# Designing a minibinder against acylphosphatase

The target is acylphosphatase from Clostridium perfringens, a small enzyme that hydrolyses acyl phosphates. The binding site spans several strands and a neighbouring loop, mixing charged side chains with leucines and tyrosines.

Target sequence: MIRKEFLVSGRVQGVGFRFFCKYQASLLSLTGYAENLDDGQVLIEVQGDESSIRKFKTKILNGNGFSRVISIDEKDLTVDTREKRFSTY

Starting binder, 86 residues: GPEEMEKLAEELIQDTLEYFRRQAEDTKKKSSGIPFFIFMLKFLGRKARKLKHEMQDEGFSEEKIQAAQKRLKAEAQKIIKEVAAQ

Co-folded model of the target and the binder:
């Protein structure tokens, strides 16, 4: 069980990207959230199995056909044992 | 009802603070001094915004949300100082 922060840059707002993240997280049994930031980036915190988080990262890099990810900045975070869902903000 | 809303607000604040303390303790193992404070203050901003979103989703008033964020920030800064001094 690990937790990651992804700070996602590119054409990632207004293109269904956060919903795509939520859908992929649900398929991979991951919890966390995806949030639009005022500067046009999407902040993602994602938690679960490490191999599932690697698959999640690959999926969001590839996108939903409408998004274009330019870069992802990644940091490790402490696990939140009370988190039960993946939300969009 | 109002009593249930007050209980939910308290739970959200306390859950956020409990997690924030764990993050502070884990971060202290990896860094200290100014880098520790910079990370924890940025992280606090993100958690205050997440608390706002959670409370908006639950239908809390803006007044209640602002009070909760103010309380979170005050208590989290005490945690930062406390952990830094360990």
């Amino acid at each position: 069980m690990i937790r990651k922060e992804f700070l996602v840059s590119g054409r990632v707002q207004g293109v269904g990207f956060r919903f795509f993240c939520k859908y992929q997280a649900s398929l991979l049994s991951l919890t966390g959230y995806a949030e639009n930031l005022d500067d046009g980036q999407v902040l993602i915190e994602v938690q679960g199995d490490e191999s599932s988080i690697r698959k999640f990262k690959t999926k969001i890099l590839n996108g939903n056909g409408f998004s274009r990810v330019i870069s992802i900045d990644e940091k490790d975070l402490t696990v939140d044992t009370r988190e039960k869902r993946f939300s969009t903000y | 009802g109002p009593e249930e809303m007050e209980k939910l607000a308290e739970e959200l604040i306390q859950d956020t603070l409990e997690y924030f303390r764990r993050q502070a303790e884990d971060t202290k193992k990896k860094s200290s001094g100014i880098p520790f404070f910079i990370f924890m203050l940025k992280f606090l901003g993100r958690k205050a915004r997440k608390l706002k979103h959670e409370m908006q989703d639950e239908g809390f008033s803006e007044e209640k949300i602002q009070a909760a964020q103010k309380r979170l920030k005050a208590e989290a800064q005490k945690i930062i100082k406390e952990v830094a001094a360990q």

Initially, binder helix 1 follows the target loop from T78 to R82, while helix 2 lies against the strands, meeting target E5, E35, E45 and Y89. Below, residues belong to the binder unless labelled as the target's.

All structures and binding changes here are computed by a model, not measured in the lab. Each round edits the best design so far, called the incumbent, and its edits carry forward only if the variant takes that place.

## Round 1

Does E18->Y + D57->L strengthen, weaken or preserve binding?

Prediction: It weakens binding greatly. In the incumbent, E18 on helix 1 forms a salt bridge with target R82, and D57 on helix 2 grazes target Y89. The variant cannot be placed reliably. Losing the salt bridge is a plausible cause, but the edits' effects cannot be separated.

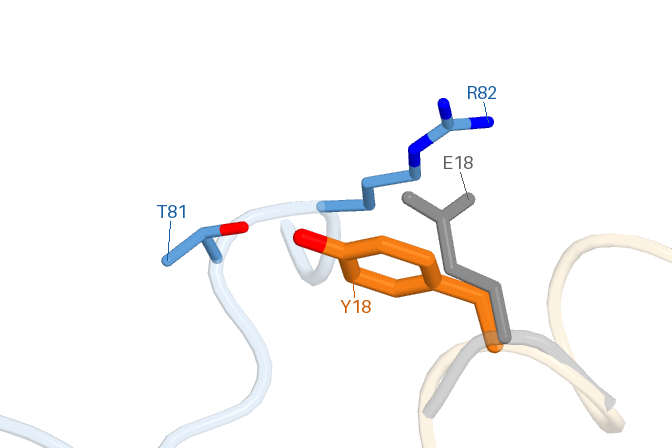
E18->Y overlaid on the earlier pose near target T81 and R82, with the old side chain gray, the new one orange and target residues blue. Throughout, dashed lines are the polar contacts of just the one model drawn; the text follows the consensus of the predictions, so the two can differ.

## Round 2

How does D26->Y alter recognition of the target?

Prediction: Recognition worsens sharply. D26 on helix 1 hydrogen-bonds to target T78, whereas tyrosine only rests against it. The pose shifts, and Y19 loses contact with target V79. A small hydrogen-bond acceptor seems to fit here better than a bulky ring.

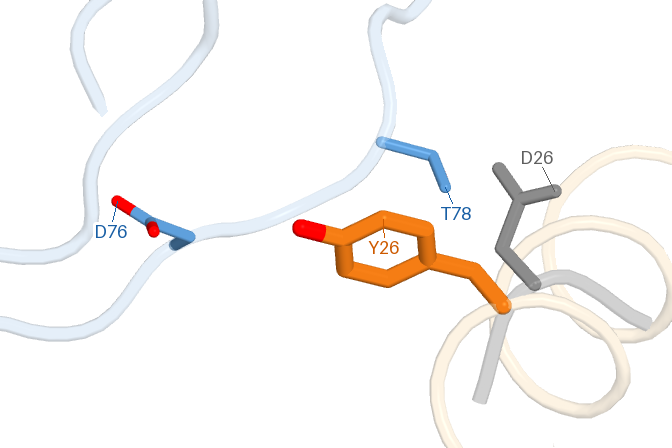
D26->Y beside target D76 and T78.

## Round 3

Is Y19->Q + R49->N bad news for binding?

Prediction: Yes, binding suffers badly. Y19 on helix 1 hydrogen-bonds to the backbone of target T78 and lies against target T78, V79 and D80; glutamine keeps only the last contact. On helix 2, asparagine reduces R49's salt bridge with target E35 to a hydrogen bond.

Elsewhere, D26 trades its hydrogen bond to target T78 for packing, and K50 pairs with target D80 but approaches the similarly charged target R3. Either edit could be responsible.

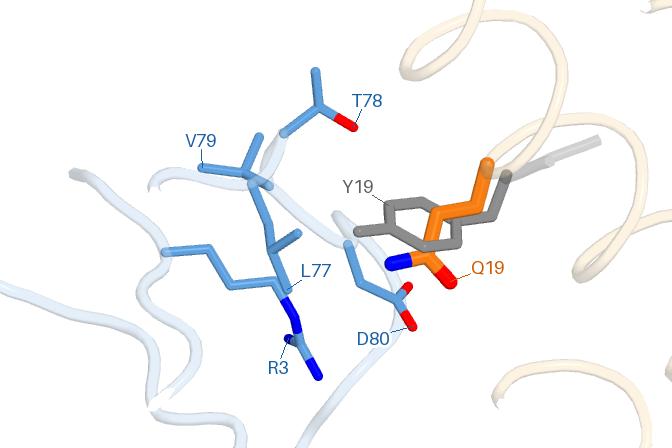
Y19->Q beside target T78, V79 and D80.

## Round 4

Does the K42->R + A67->E variant bind less or more avidly than the incumbent?

Prediction: More avidly, and both edits carry forward. On helix 2, R42 remains near the positive charge of target K75, just as lysine does. Position 67 on helix 3 has no lasting target contact with either side chain. The contacts do not explain the gain.

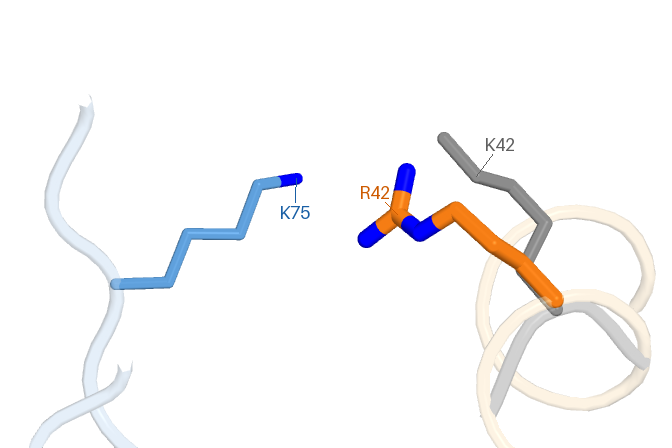
K42->R beside target K75.

## Round 5

Is P2->E + H53->Y expected to strengthen, weaken or preserve binding?

Prediction: It strengthens binding, giving a new incumbent. Position 2 on helix 1 makes no stable target contact before or after. On helix 2, Y53 keeps histidine's hydrogen bond to target E35 and contact with target Y89, and also packs against that glutamate. The larger ring may fill this spot better, although P2->E could contribute too.

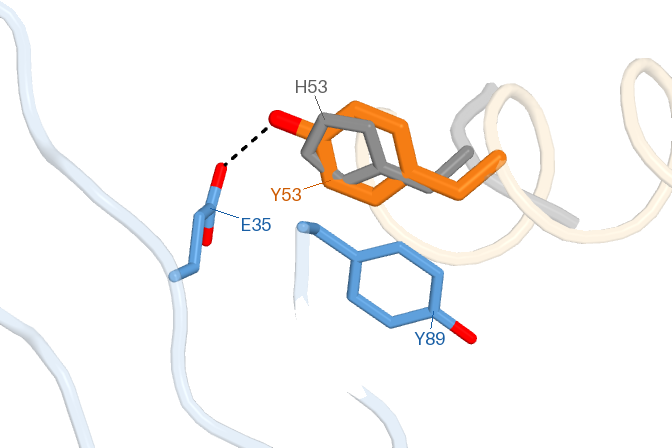
H53->Y beside target E35 and Y89.

## Round 6

How does F39->L change the way the binder recognises the target?

Prediction: Recognition worsens. F39 on helix 2 only brushes target K75 and L77, but leucine holds no steady contact at all, and Q23 loses its hydrogen bonds to target T78. The ring may help seat neighbouring parts of the interface.

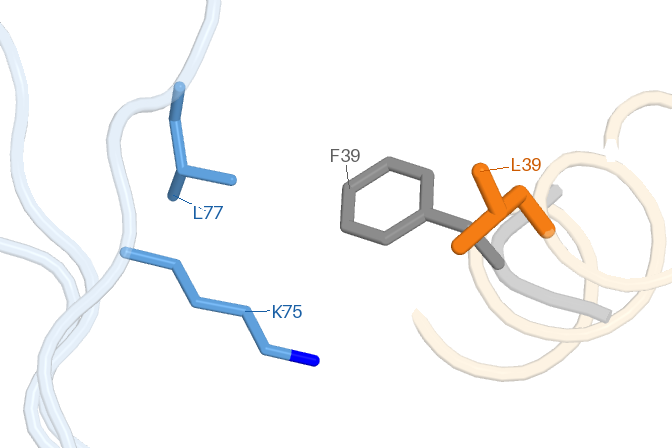
F39->L with target K75 and L77.

## Round 7

Does R49->W spell trouble for binding?

Prediction: Yes, binding falls steeply. Tryptophan gives up the salt bridge with target E35 and finds no lasting contact in return. R22 also ends up near the positive target R82. A large neutral ring apparently cannot replace the charge pairing.

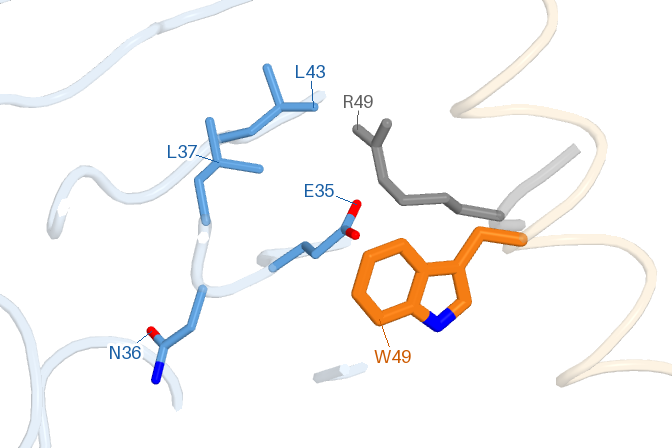
R49->W with target E35, N36, L37 and L43.

## Round 8

Will the Y53->P variant bind less or more avidly than the incumbent?

Prediction: Far less avidly. The edit removes the side chain that engages target E35 and Y89, and no dependable pose emerges. Proline also lacks a backbone amide hydrogen, so it may disrupt helix 2.

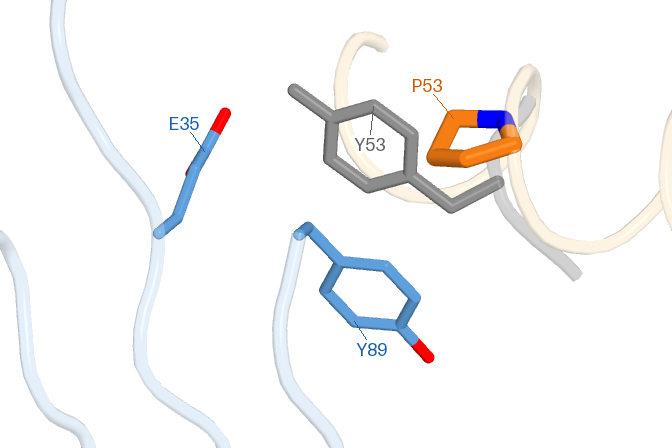
Y53->P overlaid on the earlier pose, with target E35 and Y89.

## Round 9

Would Y19->T + Q23->E strengthen, weaken or preserve binding?

Prediction: It weakens binding severely. Y19 and Q23 on helix 1 both hydrogen-bond to the backbone of target T78. Q23 also bonds to that threonine's side chain and packs against target L77 and T78. The variant's placement is uncertain, but threonine probably lacks tyrosine's reach, and charged glutamate cannot donate hydrogen bonds as glutamine does.

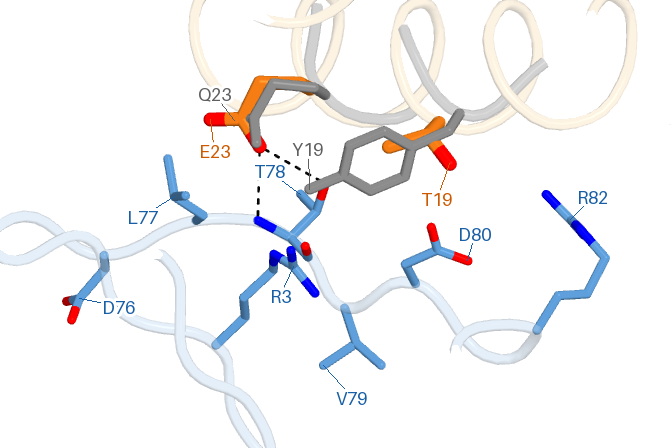
Y19->T + Q23->E with target L77, T78, V79 and D80.

## Round 10

How does Y19->T alone affect recognition?

Prediction: Recognition worsens greatly. Tyrosine's backbone hydrogen bond and broad packing along the target loop give way to a faint touch on target D80. This edit is damaging even without Q23->E, probably because threonine is too short to reach across the loop.

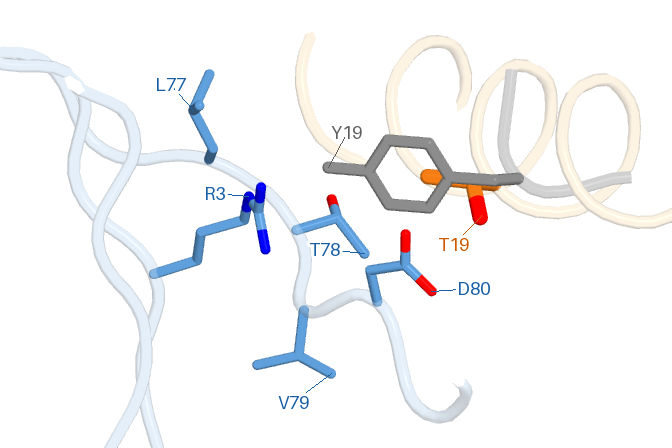
Y19->T with target T78, V79 and D80.

## Round 11

Is Y19->W + Y53->I bad news for binding?

Prediction: Yes, binding drops sharply. The edits replace the tyrosines facing target T78 and E35, and the model settles on no trustworthy pose. Tryptophan is aromatic but bulkier and without a hydroxyl, while isoleucine has neither ring nor polar group. Either mismatch could account for the loss.

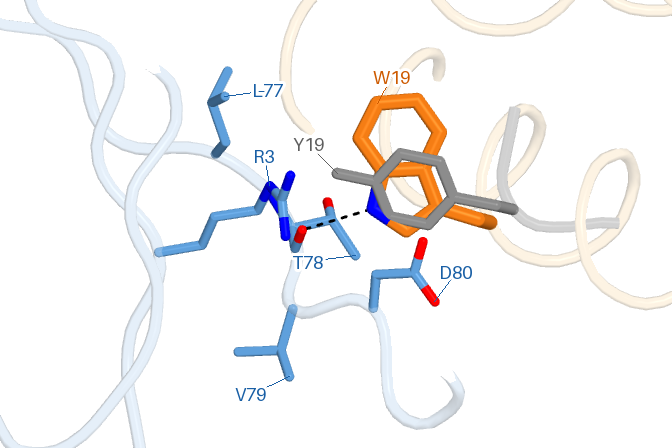
Y19->W with target T78, V79 and D80.

## Round 12

Does Y53->D make the binder less or more avid than the incumbent?

Prediction: Much less avid. Y53 hydrogen-bonds to target E35 and packs against both it and target Y89; the variant has no reliable pose. Aspartate is probably too short for that packing, and its negative charge may repel the glutamate.

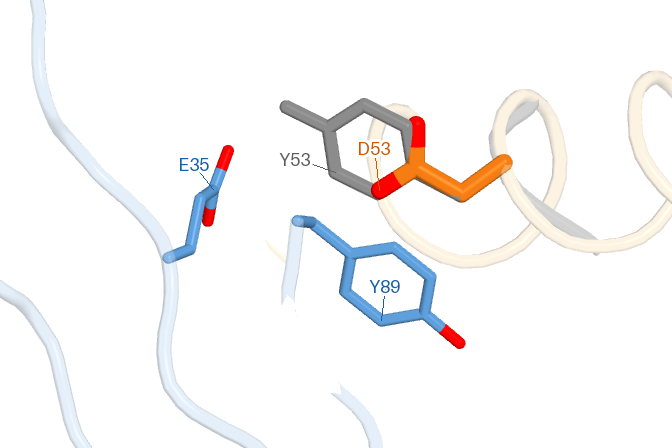
Y53->D overlaid on the earlier pose, with target E35 and Y89.

## Round 13

Does R46->N strengthen, weaken or preserve binding?

Prediction: It strengthens binding, and the variant becomes the incumbent. On helix 2, asparagine keeps the packing against target L43 and exchanges arginine's salt bridge with target E5 for a hydrogen bond. R42 now forms a salt bridge with that glutamate and F39 settles against target K75, although Y19 loses contact with target V79.

The shorter side chain may make room for its neighbours. Giving up a salt bridge can apparently pay when another residue takes it over.

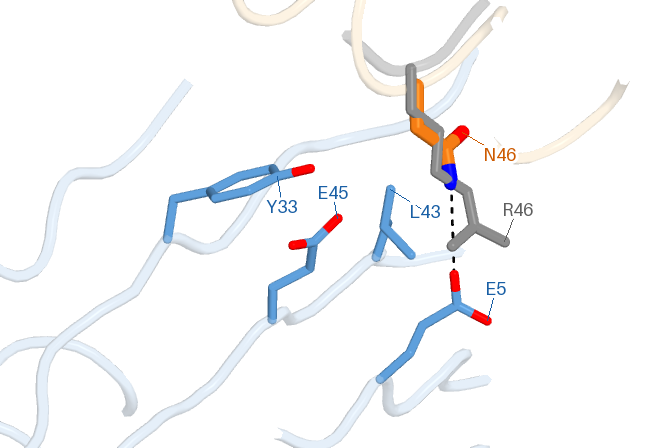
R46->N with target E5, Y33, L43 and E45.

## Round 14

How does N46->F + Y53->H alter recognition?

Prediction: Recognition worsens. Phenylalanine still meets target L43 but cannot hydrogen-bond to target E5. Histidine retains tyrosine's contacts with target E35 and Y89. Nearby, R49 stops packing against target E35 and gains a hydrogen bond to the backbone of target N36. The lost bond at position 46 may matter, but so may the smaller ring at 53.

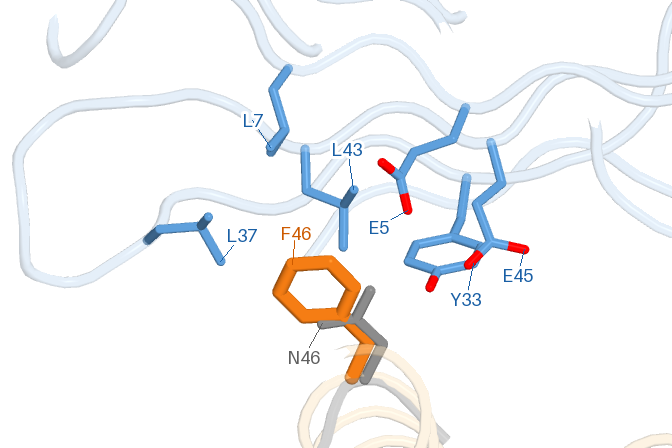
N46->F with target E5, L43 and their neighbours.

## Round 15

Does Y19->R spell trouble for binding?

Prediction: Yes, binding suffers heavily. Y19 bonds to the backbone of target T78 and rests on target T78 and D80; with arginine, the binder cannot be positioned confidently. Although a positive charge might seem suited to the nearby aspartate, a flexible chain appears to be no substitute for the ring and hydroxyl.

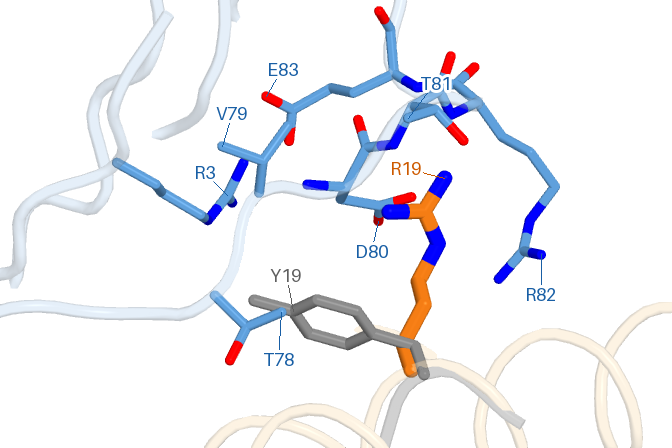
Y19->R overlaid on the earlier pose, with target R3, T78, D80 and R82.

## Round 16

Does the R49->F + Y53->I variant bind less or more avidly than the incumbent?

Prediction: Far less avidly. R49 and Y53 give target E35 a salt bridge and a hydrogen bond, and neither replacement can supply them. No convincing pose results. Hydrophobic side chains probably leave this carboxylate without suitable partners.

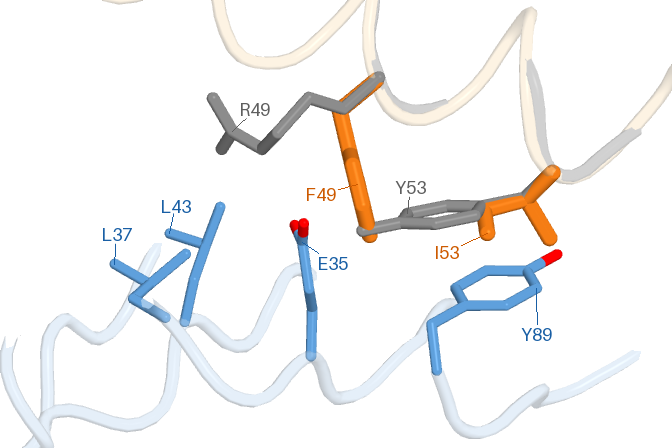
R49->F + Y53->I overlaid on the earlier pose, with target E35, L37, L43 and Y89.

## Round 17

Is F43->H + K50->F expected to strengthen, weaken or preserve binding?

Prediction: It weakens binding greatly. On helix 2, F43 packs against target L77, and K50 lies against target Y33 and Y89. The variant's pose is unresolved. Histidine may be too polar for the leucine, or phenylalanine too rigid for the space that lysine's flexible chain occupies.

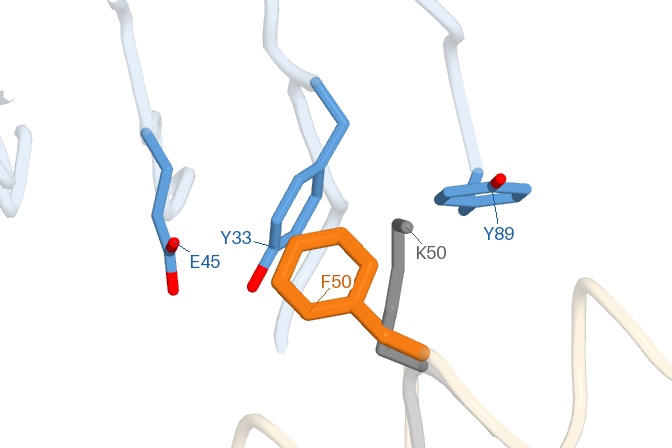
K50->F overlaid on the earlier pose, with target Y33, E45 and Y89.

## Round 18

How does R49->H + D57->M affect recognition?

Prediction: Recognition worsens sharply. Histidine, shorter and mostly neutral, merely grazes target E35, where arginine packs and forms a salt bridge. Methionine loses D57's light contact with target Y89, and R42 comes near the positive target K75 again. The missing salt bridge is the likelier cause, given round 7, though D57->M may contribute.

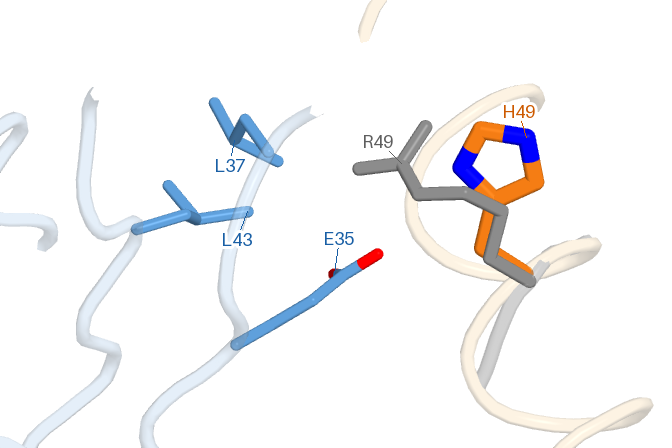
R49->H with target E35, L37 and L43.

## Round 19

Is Q23->H + R42->K bad news for binding?

Prediction: Yes, binding falls steeply. Neither new side chain keeps a steady hold on the target. Q23's hydrogen bonds to target T78 and packing along the loop disappear, as do R42's salt bridge with target E5 and F39's packing against target K75. Both helices lose contacts, so neither edit can be singled out.

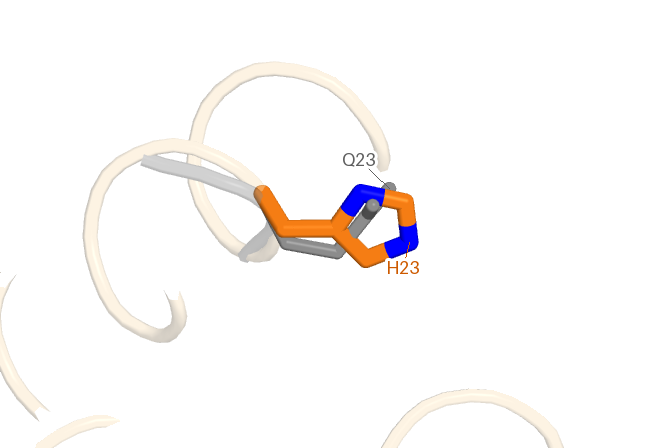
Q23->H, with the old binder overlaid on the new pose.

## The best design

The best design is the incumbent from round 13, carrying P2->E + K42->R + R46->N + H53->Y + A67->E. It is predicted to bind far better than the starting binder, and its interface is modelled with confidence.

Final sequence: GEEEMEKLAEELIQDTLEYFRRQAEDTKKKSSGIPFFIFMLRFLGNKARKLKYEMQDEGFSEEKIQEAQKRLKAEAQKIIKEVAAQ

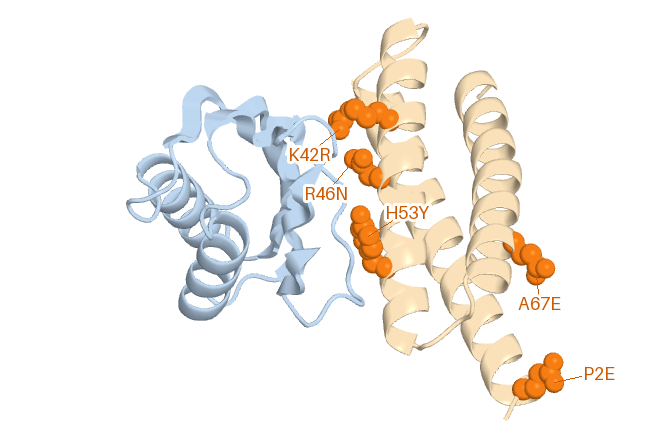
The whole final complex, with the target pale blue, the binder pale orange and side chains that differ from the start as orange spheres.

## What this target wants from a binder

On helix 1, the predictions favor hydrogen bonds to target T78 from tyrosine at 19, glutamine at 23 and aspartate at 26. Single edits support the choices at 19 and 26, while the evidence for 23 comes from paired edits. Salt bridges flank this group: D15 and E18 meet target R82, and K30 meets target D76.

On helix 2, they favor polar partners for the target's glutamates. Arginine at 49 and a hydrogen-bonding ring at 53, tyrosine in the best design, serve target E35. Asparagine at 46 and arginine at 42 share target E5. F39, F43 and K50 supply packing around these bonds. E2 and E67 make no steady target contact, and their own value is untested.

The predictions argue against replacing Y19, putting a bulky ring at 26, trading F39 for leucine, removing the positive charge at 49, or placing proline or aspartate at 53. Overall, they favor polar side chains of suitable reach, backed by packing, over added hydrophobic bulk that costs a hydrogen bond or salt bridge.